# Nanobody variants against a fungal stress-response A/B barrel protein

The starting design was a nanobody that sat side-on against its target, using its framework as well as its CDR2 and CDR3 loops to cover a helix and the loop that follows it. The target was a stress-response A/B barrel domain-containing protein from Sordariomyceta. Nothing was measured in a lab: every structure and outcome here is a computational prediction.

Target sequence: MANRVHRITMFKLPSKDDQAKLLDQYHKLDASQQRDGKPYILSMVVGTADEDARSQGFTFVSKTEFASMDDMKYYDDGCQAHQALKDFVKGNLKPEGVTTVYFQPQAMGGVDHASK

Starting nanobody: EVQLLESGGGEVQPGGSLRLSCAASGFTVSSSVMSWYRQAPGKQREWVSTILSSGSTYYAESVKGRFTISRDNAKNTLYLQMSSLRAEDTAVYYCAKRVTSREAAVRENLGYWGQGTLVTVKP

Backbone model:
């Protein structure tokens, strides 16, 4: 499998109602995402955080995967579906913090991946 | 093999209605993410509506309240009910199936597409 770009965004969003609204926005993002008239996000996994003392106030996580760095940058700079989500968050949710990291895998393991 | 065949396009007056159909074979519509896209002459293809495998539905703002996406699991068919049609709805409408993660390992085609059906809303 070619190197995908992996991206994780976490939100500090204490209200359960706001978490449900954000989940709905990710459903809309998944339904409408496109580049050049076709879907381009290879994987999107979204969920609310289970309780854990180590979570540091993060309550909501999304993980996305893209075919290339160019597609990941398009997600930030050109994707109208993602822009709609960002606008909704800004105007309606007021998270206490948002953290994003992205990376290309340097190791892939577990039973679902070949060791070579 | 995945096949998608759109039908139901035609000419209508402003304010009119049409129902588009997409007969699918080679996969199960109810377990797939299915969408409608459209392309007007000289414009980029644009997303219209999606139904998720869960049955949840989503619409572009330009069609919300006027168009309804649905499926008939027994007939393995996707539908787009269009109402209150306007001149700007004139386009070729495409049915699309989202690729699976295995198929998406290659970027070239992240969806399967039909040939399209033309909808013309007369001025």
């Amino acid at each position: 499998m070619a190197n995908r770009v992996h991206r994780i965004t976490m939100f500090k969003l204490p209200s359960k109602d706001d978490q449900a609204k954000l989940l709905d926005q990710y459903h809309k993002l998944d339904a409408s995402q496109q580049r050049d008239g076709k879907p381009y996000i290879l994987s999107m996994v979204v969920g609310t955080a289970d309780e854990d003392a180590r979570s540091q106030g993060f309550t909501f996580v999304s993980k996305t995967e893209f075919a290339s760095m160019d597609d990941m940058k398009y997600y930030d700079d050109g994707c109208q579906a993602h822009q709609a989500l960002k606008d909704f968050v800004k105007g309606n949710l007021k998270p206490e913090g948002v953290t994003t990291v992205y990376f290309q895998p340097q190791a892939m393991g577990g039973v679902d991946h070949a060791s070579k | 093999e995945v096949q998608l065949l759109e039908s139901g396009g035609g000419e209508v007056q402003p304010g009119g209605s049409l129902r588009l159909s997409c007969a699918a074979s080679g996969f199960t519509v109810s377990s797939s993410v299915m969408s409608w896209y459209r392309q007007a002459p000289g414009k980029q293809r644009e997303w219209v509506s999606t139904i998720l495998s869960s049955g949840s539905t989503y619409y572009a703002e330009s069609v919300k309240g006027r168009f309804t996406i649905s499926r008939d699991n027994a007939k393995n068919t996707l539908y787009l009910q269009m109402s209150s049609l306007r001149a700007e709805d004139t386009a070729v409408y495409y049915c699309a199936k989202r690729v699976t993660s295995r198929e998406a390992a290659v970027r070239e085609n992240l969806g399967y597409w039909g040939q399209g059906t033309l909808v013309t809303v007369k001025p």

On the helix, the binder's Trp47, Thr50 and Tyr58 gathered around target Ala31, while its Arg98 paired with target Asp30. Binder Tyr37, Arg45, Leu110 and Trp113 lay along the target stretch from Gly37 to Leu42, and binder Arg107 reached target Asp71. Each mutant was compared with the parent sequence, meaning the best design up to that point.

## 1. Arg107Trp

Arg107, in CDR3, formed a salt bridge with target Asp71, though it also sat near the positive charge of target Arg35. Tryptophan here was predicted to be very damaging. The mutant could not be placed on the target with confidence, perhaps because a neutral ring cannot replace the charge pairing.

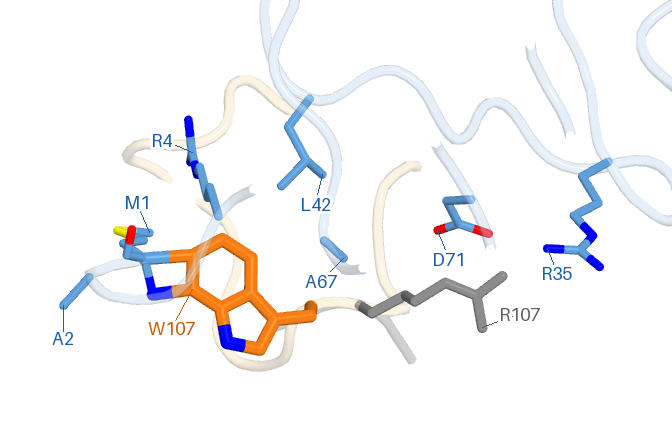
Arg107Trp, with the old side chain in gray, the new one in orange, and target residues including Arg35, Ala67 and Asp71 in blue. The close-ups each come from a single predicted structure, whose polar contacts are dashed; the text counts only contacts that most of the models share.

## 2. Ala105Leu

Ala105 of CDR3 only grazed target Met1. The leucine mutant was a poorer predicted binder. No reliable binding arrangement emerged, but one reading is that this part of the loop has little room for a larger side chain.

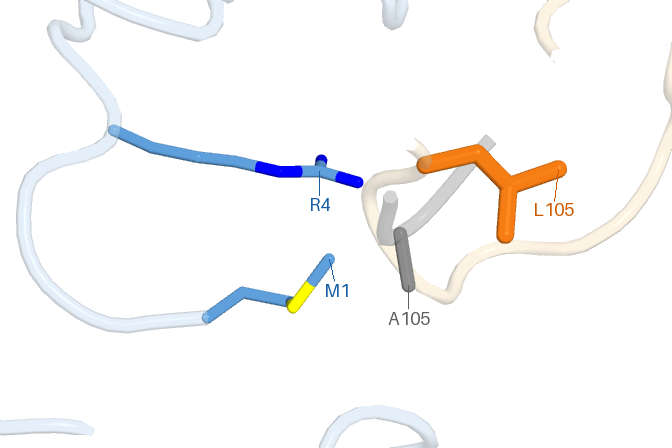
Ala105Leu beside target Met1 and Arg4.

## 3. Tyr58Trp

In CDR2, Tyr58 rested against His27, Lys28 and Ala31 of the target helix. Changing it to tryptophan was computed to be strongly unfavorable. The complex became uncertain, suggesting that being aromatic is not enough and that the larger ring system fits this surface badly.

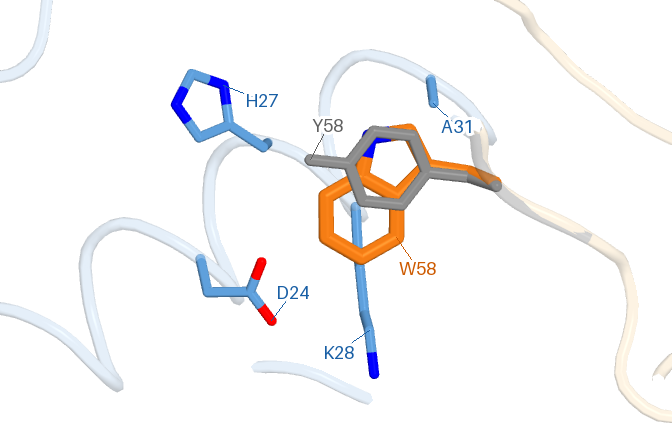
Tyr58Trp, overlaid on the parent's pose, with target Asp24, His27, Lys28 and Ala31.

## 4. Tyr58Met

Methionine replaced the same tyrosine, putting a flexible chain where a ring had met target His27, Lys28 and Ala31. This was predicted to diminish binding sharply. There were no dependable contacts to inspect. Methionine is hydrophobic, but probably cannot reproduce the flat face that tyrosine lays on the helix.

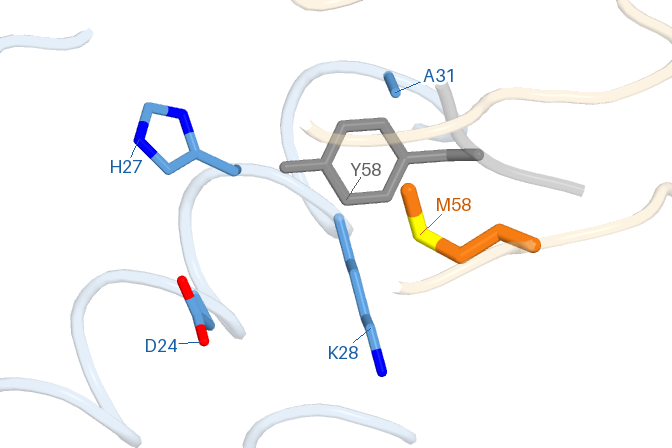
Tyr58Met near target Asp24, His27, Lys28 and Ala31.

## 5. Ala104Tyr

Ala104, in CDR3, made only glancing contact with target Arg4. With tyrosine there, the nanobody was a much poorer predicted binder, and its position on the target was unresolved. So faint an original contact explains little, although a large ring might crowd the target or reshape the loop.

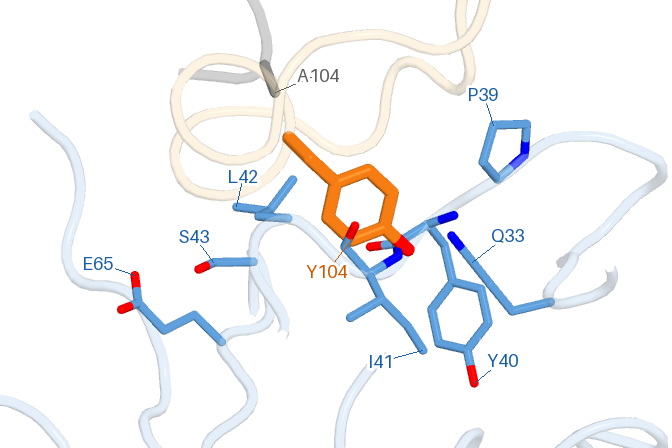
Ala104Tyr, overlaid on the parent's pose, with target residues including Pro39, Tyr40, Ile41 and Leu42.

## 6. Arg107Lys

Lysine kept the positive charge with which binder Arg107 had engaged target Asp71. The swap was computed to be unfavorable, and gave no trustworthy pose. Charge alone seems insufficient: arginine's longer reach and its flat guanidinium group, which can hydrogen-bond to both carboxylate oxygens, may also matter.

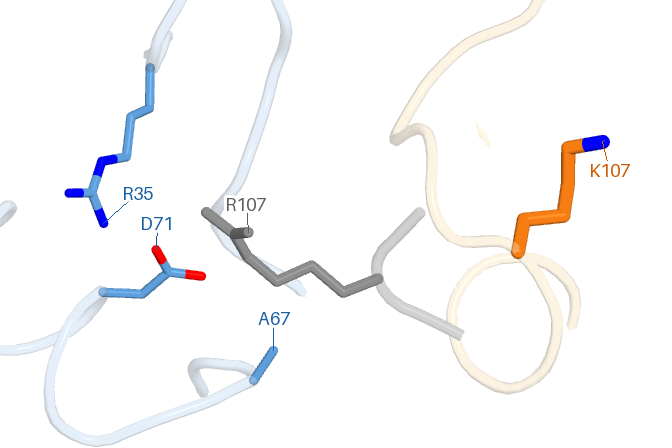
Arg107Lys, overlaid on the parent's pose, with target Arg35, Ala67 and Asp71.

## 7. Arg98Ser

At the base of CDR3, Arg98 lay against target Asp30, forming a salt bridge to its side chain and a hydrogen bond to its backbone. Serine was predicted to be severely damaging. The nanobody no longer docked convincingly, most likely because a short, neutral side chain can neither span the gap nor complement the acid.

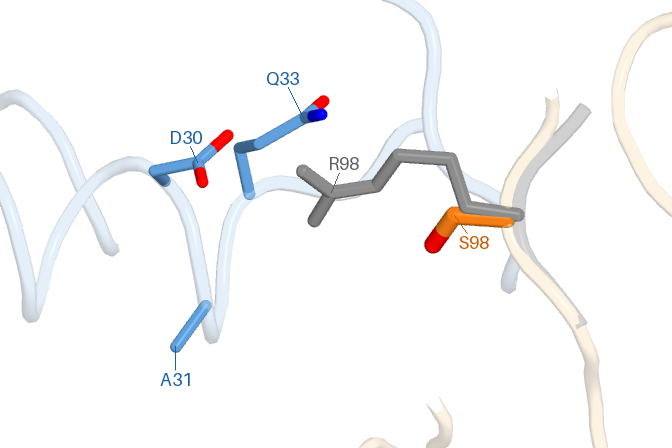
Arg98Ser, overlaid on the parent's pose, with target Asp30, Ala31 and Gln33.

## 8. Leu110Ala

Leu110 of CDR3 nestled against target Pro39, Tyr40 and Leu42. Trimming it to alanine made a far poorer predicted binder, with no well-defined complex. Those target residues form a largely nonpolar patch, which a lone methyl group is presumably too small to cover.

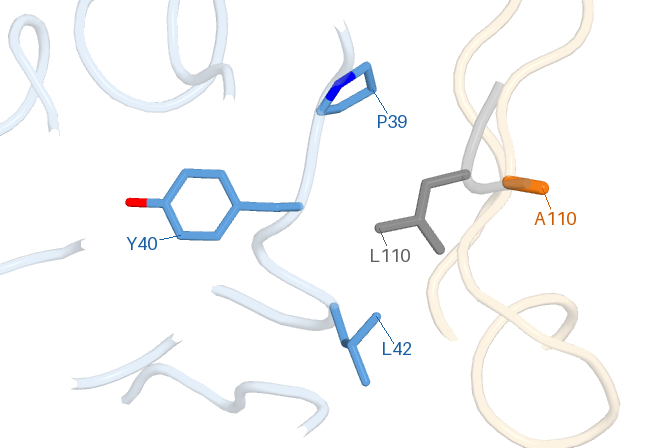
Leu110Ala, overlaid on the parent's pose, with target Pro39, Tyr40 and Leu42.

## 9. Thr50Asn

Thr50, in CDR2, touched target Ala31 and hydrogen-bonded to its backbone. Asparagine was computed to be highly unfavorable, leaving the binding mode in doubt. It can donate hydrogen bonds too, but its longer reach and lack of a methyl group may not suit so close an approach to the helix.

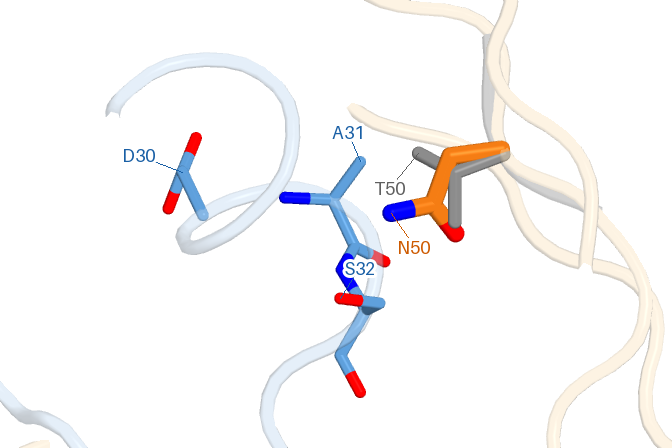
Thr50Asn, overlaid on the parent's pose, with target Asp30, Ala31 and Ser32.

## 10. Val106Thr

Val106 of CDR3 had no consistent contact with the target, and threonine exchanged one of its methyl groups for a hydroxyl. The mutation was predicted to boost binding and became part of the parent sequence.

Thr106 made no lasting contact either, but hydrogen bonds appeared elsewhere: from binder Arg45 to the backbone of target Gly37, and between the backbone of binder Arg107 and target Lys38. The effect may therefore be indirect, with a more polar side chain letting CDR3 settle differently.

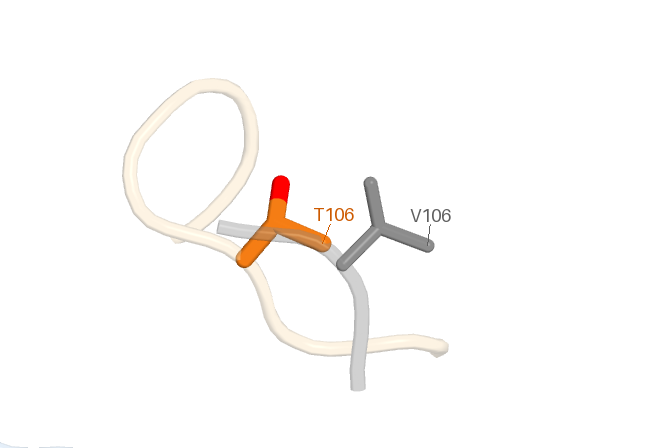
Val106Thr, with no target residue close enough to be drawn.

## 11. Arg107Ser

In the new parent sequence, binder Arg107 kept its salt bridge to target Asp71 alongside the backbone hydrogen bond to target Lys38. Shortening it to serine was predicted to diminish binding greatly. No clear pose was found. Serine offers the same backbone groups, so the loss points to the long, charged side chain.

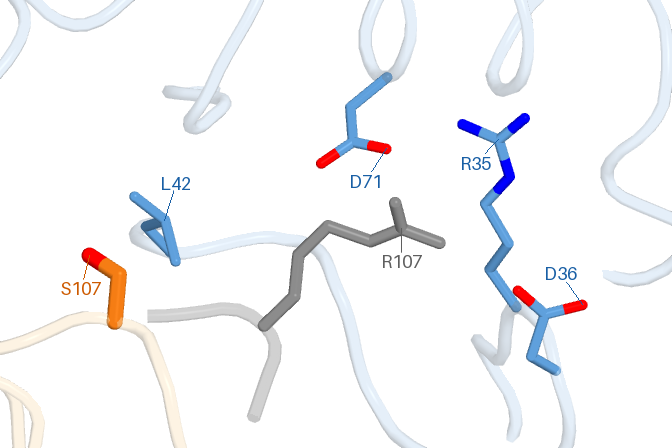
Arg107Ser, overlaid on the parent's pose, with target Arg35, Asp36, Leu42 and Asp71.

## 12. Leu110Gly

Glycine removed the whole side chain that binder Leu110 had set against target Pro39, Tyr40 and Leu42. The result was a much poorer predicted binder whose placement was unreliable. As with alanine, lost hydrophobic packing is the likely cause, and glycine may also loosen the loop.

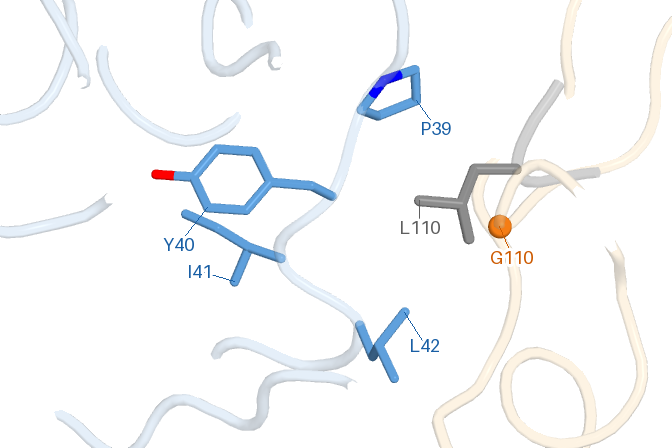
Leu110Gly facing target Pro39, Tyr40, Ile41 and Leu42.

## 13. Arg107Trp

Tryptophan again replaced the binder arginine that paired with target Asp71, this time with Thr106 next door. It was computed to be strongly unfavorable here too, and the complex was again ill-defined. The neighboring threonine apparently did not relieve the need for arginine.

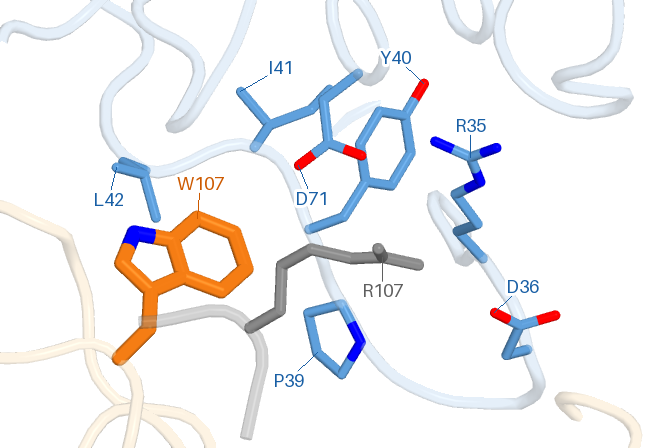
Arg107Trp, overlaid on the parent's pose, with target residues including Arg35, Asp36, Leu42 and Asp71.

## 14. Val99Ala

Val99 followed Arg98 in CDR3 but did not steadily touch the target. Reducing it to alanine was predicted to be advantageous, so the parent sequence now carried Val99Ala + Val106Thr.

Ala99 also stayed out of regular contact, and the hydrogen bond between the backbone of binder Arg107 and target Lys38 disappeared. The contacts do not explain this gain, though they suggest that bond was dispensable.

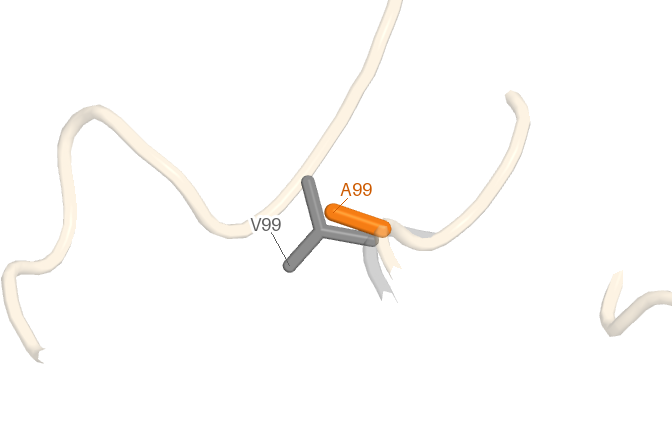
Val99Ala, with no target residue near enough to appear.

## 15. Ala105Trp

Binder Ala105 now brushed target Arg4 and Leu42. Putting tryptophan in its place was predicted to be very damaging. The new ring did lie against target Met1, so an added contact is no guarantee of a better design. Together with the leucine mutant, this suggests that bulk here disturbs how CDR3 sits.

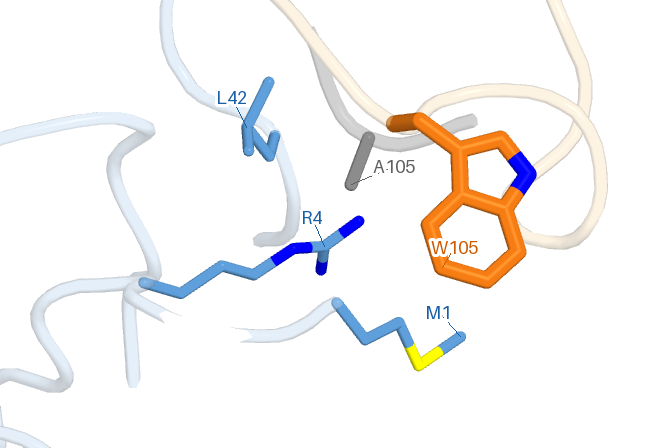
Ala105Trp with target Met1, Arg4 and Leu42.

## 16. Tyr58Asp

Aspartate brought a short acidic side chain to the spot where binder Tyr58 covered target His27, Lys28 and Ala31. This mutant was a far poorer predicted binder and had no credible pose. Any attraction to target Lys28 seemingly could not make up for losing the ring, and nearby target Asp24 may have repelled the new charge.

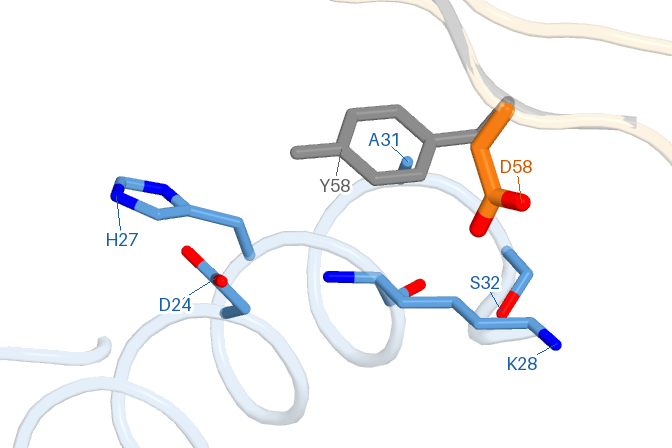
Tyr58Asp, overlaid on the parent's pose, with target Asp24, His27, Lys28, Ala31 and Ser32.

## 17. Thr106Ile

In this parent sequence, binder Thr106 just skimmed target Leu42. A change to isoleucine was computed to be highly unfavorable. Although larger and more hydrophobic, Ile106 found no stable contact with the target. Valine, threonine and isoleucine are all beta-branched, so the preference for threonine plausibly reflects its hydroxyl group.

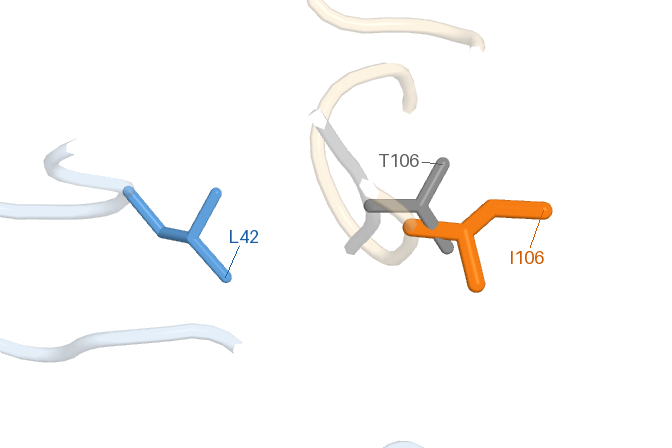
Thr106Ile near target Leu42.

## 18. Leu52Lys

Leu52, in CDR2, lightly touched target His27 and Asp30. Lysine was predicted to boost binding, and the mutation was kept.

Lys52 hydrogen-bonded to both the side chain and the backbone of target His27, lay against target Asp30 and Ala31, and formed a salt bridge with that aspartate. Leucine had little to offer this polar patch, whereas lysine's hydrocarbon stem and charged tip probably match it in both shape and chemistry.

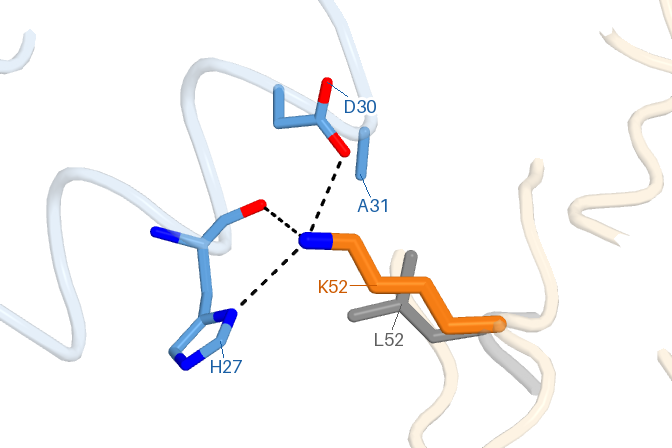
Leu52Lys with target His27, Asp30 and Ala31.

## The top-ranked design

The best of the series was Leu52Lys + Val99Ala + Val106Thr, a far better predicted binder than the starting design, with a confidently modelled interface.

Final nanobody: EVQLLESGGGEVQPGGSLRLSCAASGFTVSSSVMSWYRQAPGKQREWVSTIKSSGSTYYAESVKGRFTISRDNAKNTLYLQMSSLRAEDTAVYYCAKRATSREAATRENLGYWGQGTLVTVKP

It occupied the same site as the start. Binder Lys52 and Arg98 now shared target Asp30, and binder Arg107 formed salt bridges with both Asp36 and Asp71 of the target, despite lying close to target Arg35 and Lys38. Binder Gln44 also met target Asp36, while binder Thr106 rested on target Met1.

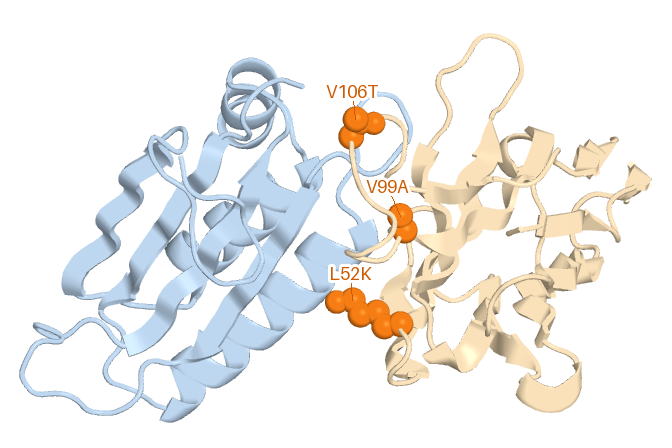
The whole final complex, with the target in pale blue, the binder in pale orange, and the side chains that differ from the start as orange spheres.

## What this target wants from a binder

The predictions favor long, positively charged side chains aimed at the target's aspartates: Lys52 and Arg98 for target Asp30, and Arg107 for target Asp36 and Asp71. At binder position 107, even lysine fell short of arginine.

They also favor closely fitted packing. On the helix around target Ala31, that means binder Tyr58's flat ring and the compact hydrogen-bonding side chain of Thr50. On target Pro39, Tyr40 and Leu42, it means a hydrophobic side chain with the reach of binder Leu110. Framework residues Tyr37, Gln44, Arg45, Trp47 and Trp113 complete the modelled interface, although none was varied.

Elsewhere in CDR3, the predictions prefer small residues: alanine at 99, 104 and 105, and polar threonine at 106. They argue against adding bulk or hydrophobicity at those positions, shortening Arg98, Arg107 or Leu110, and assuming that a chemically similar residue can stand in for Thr50 or Tyr58.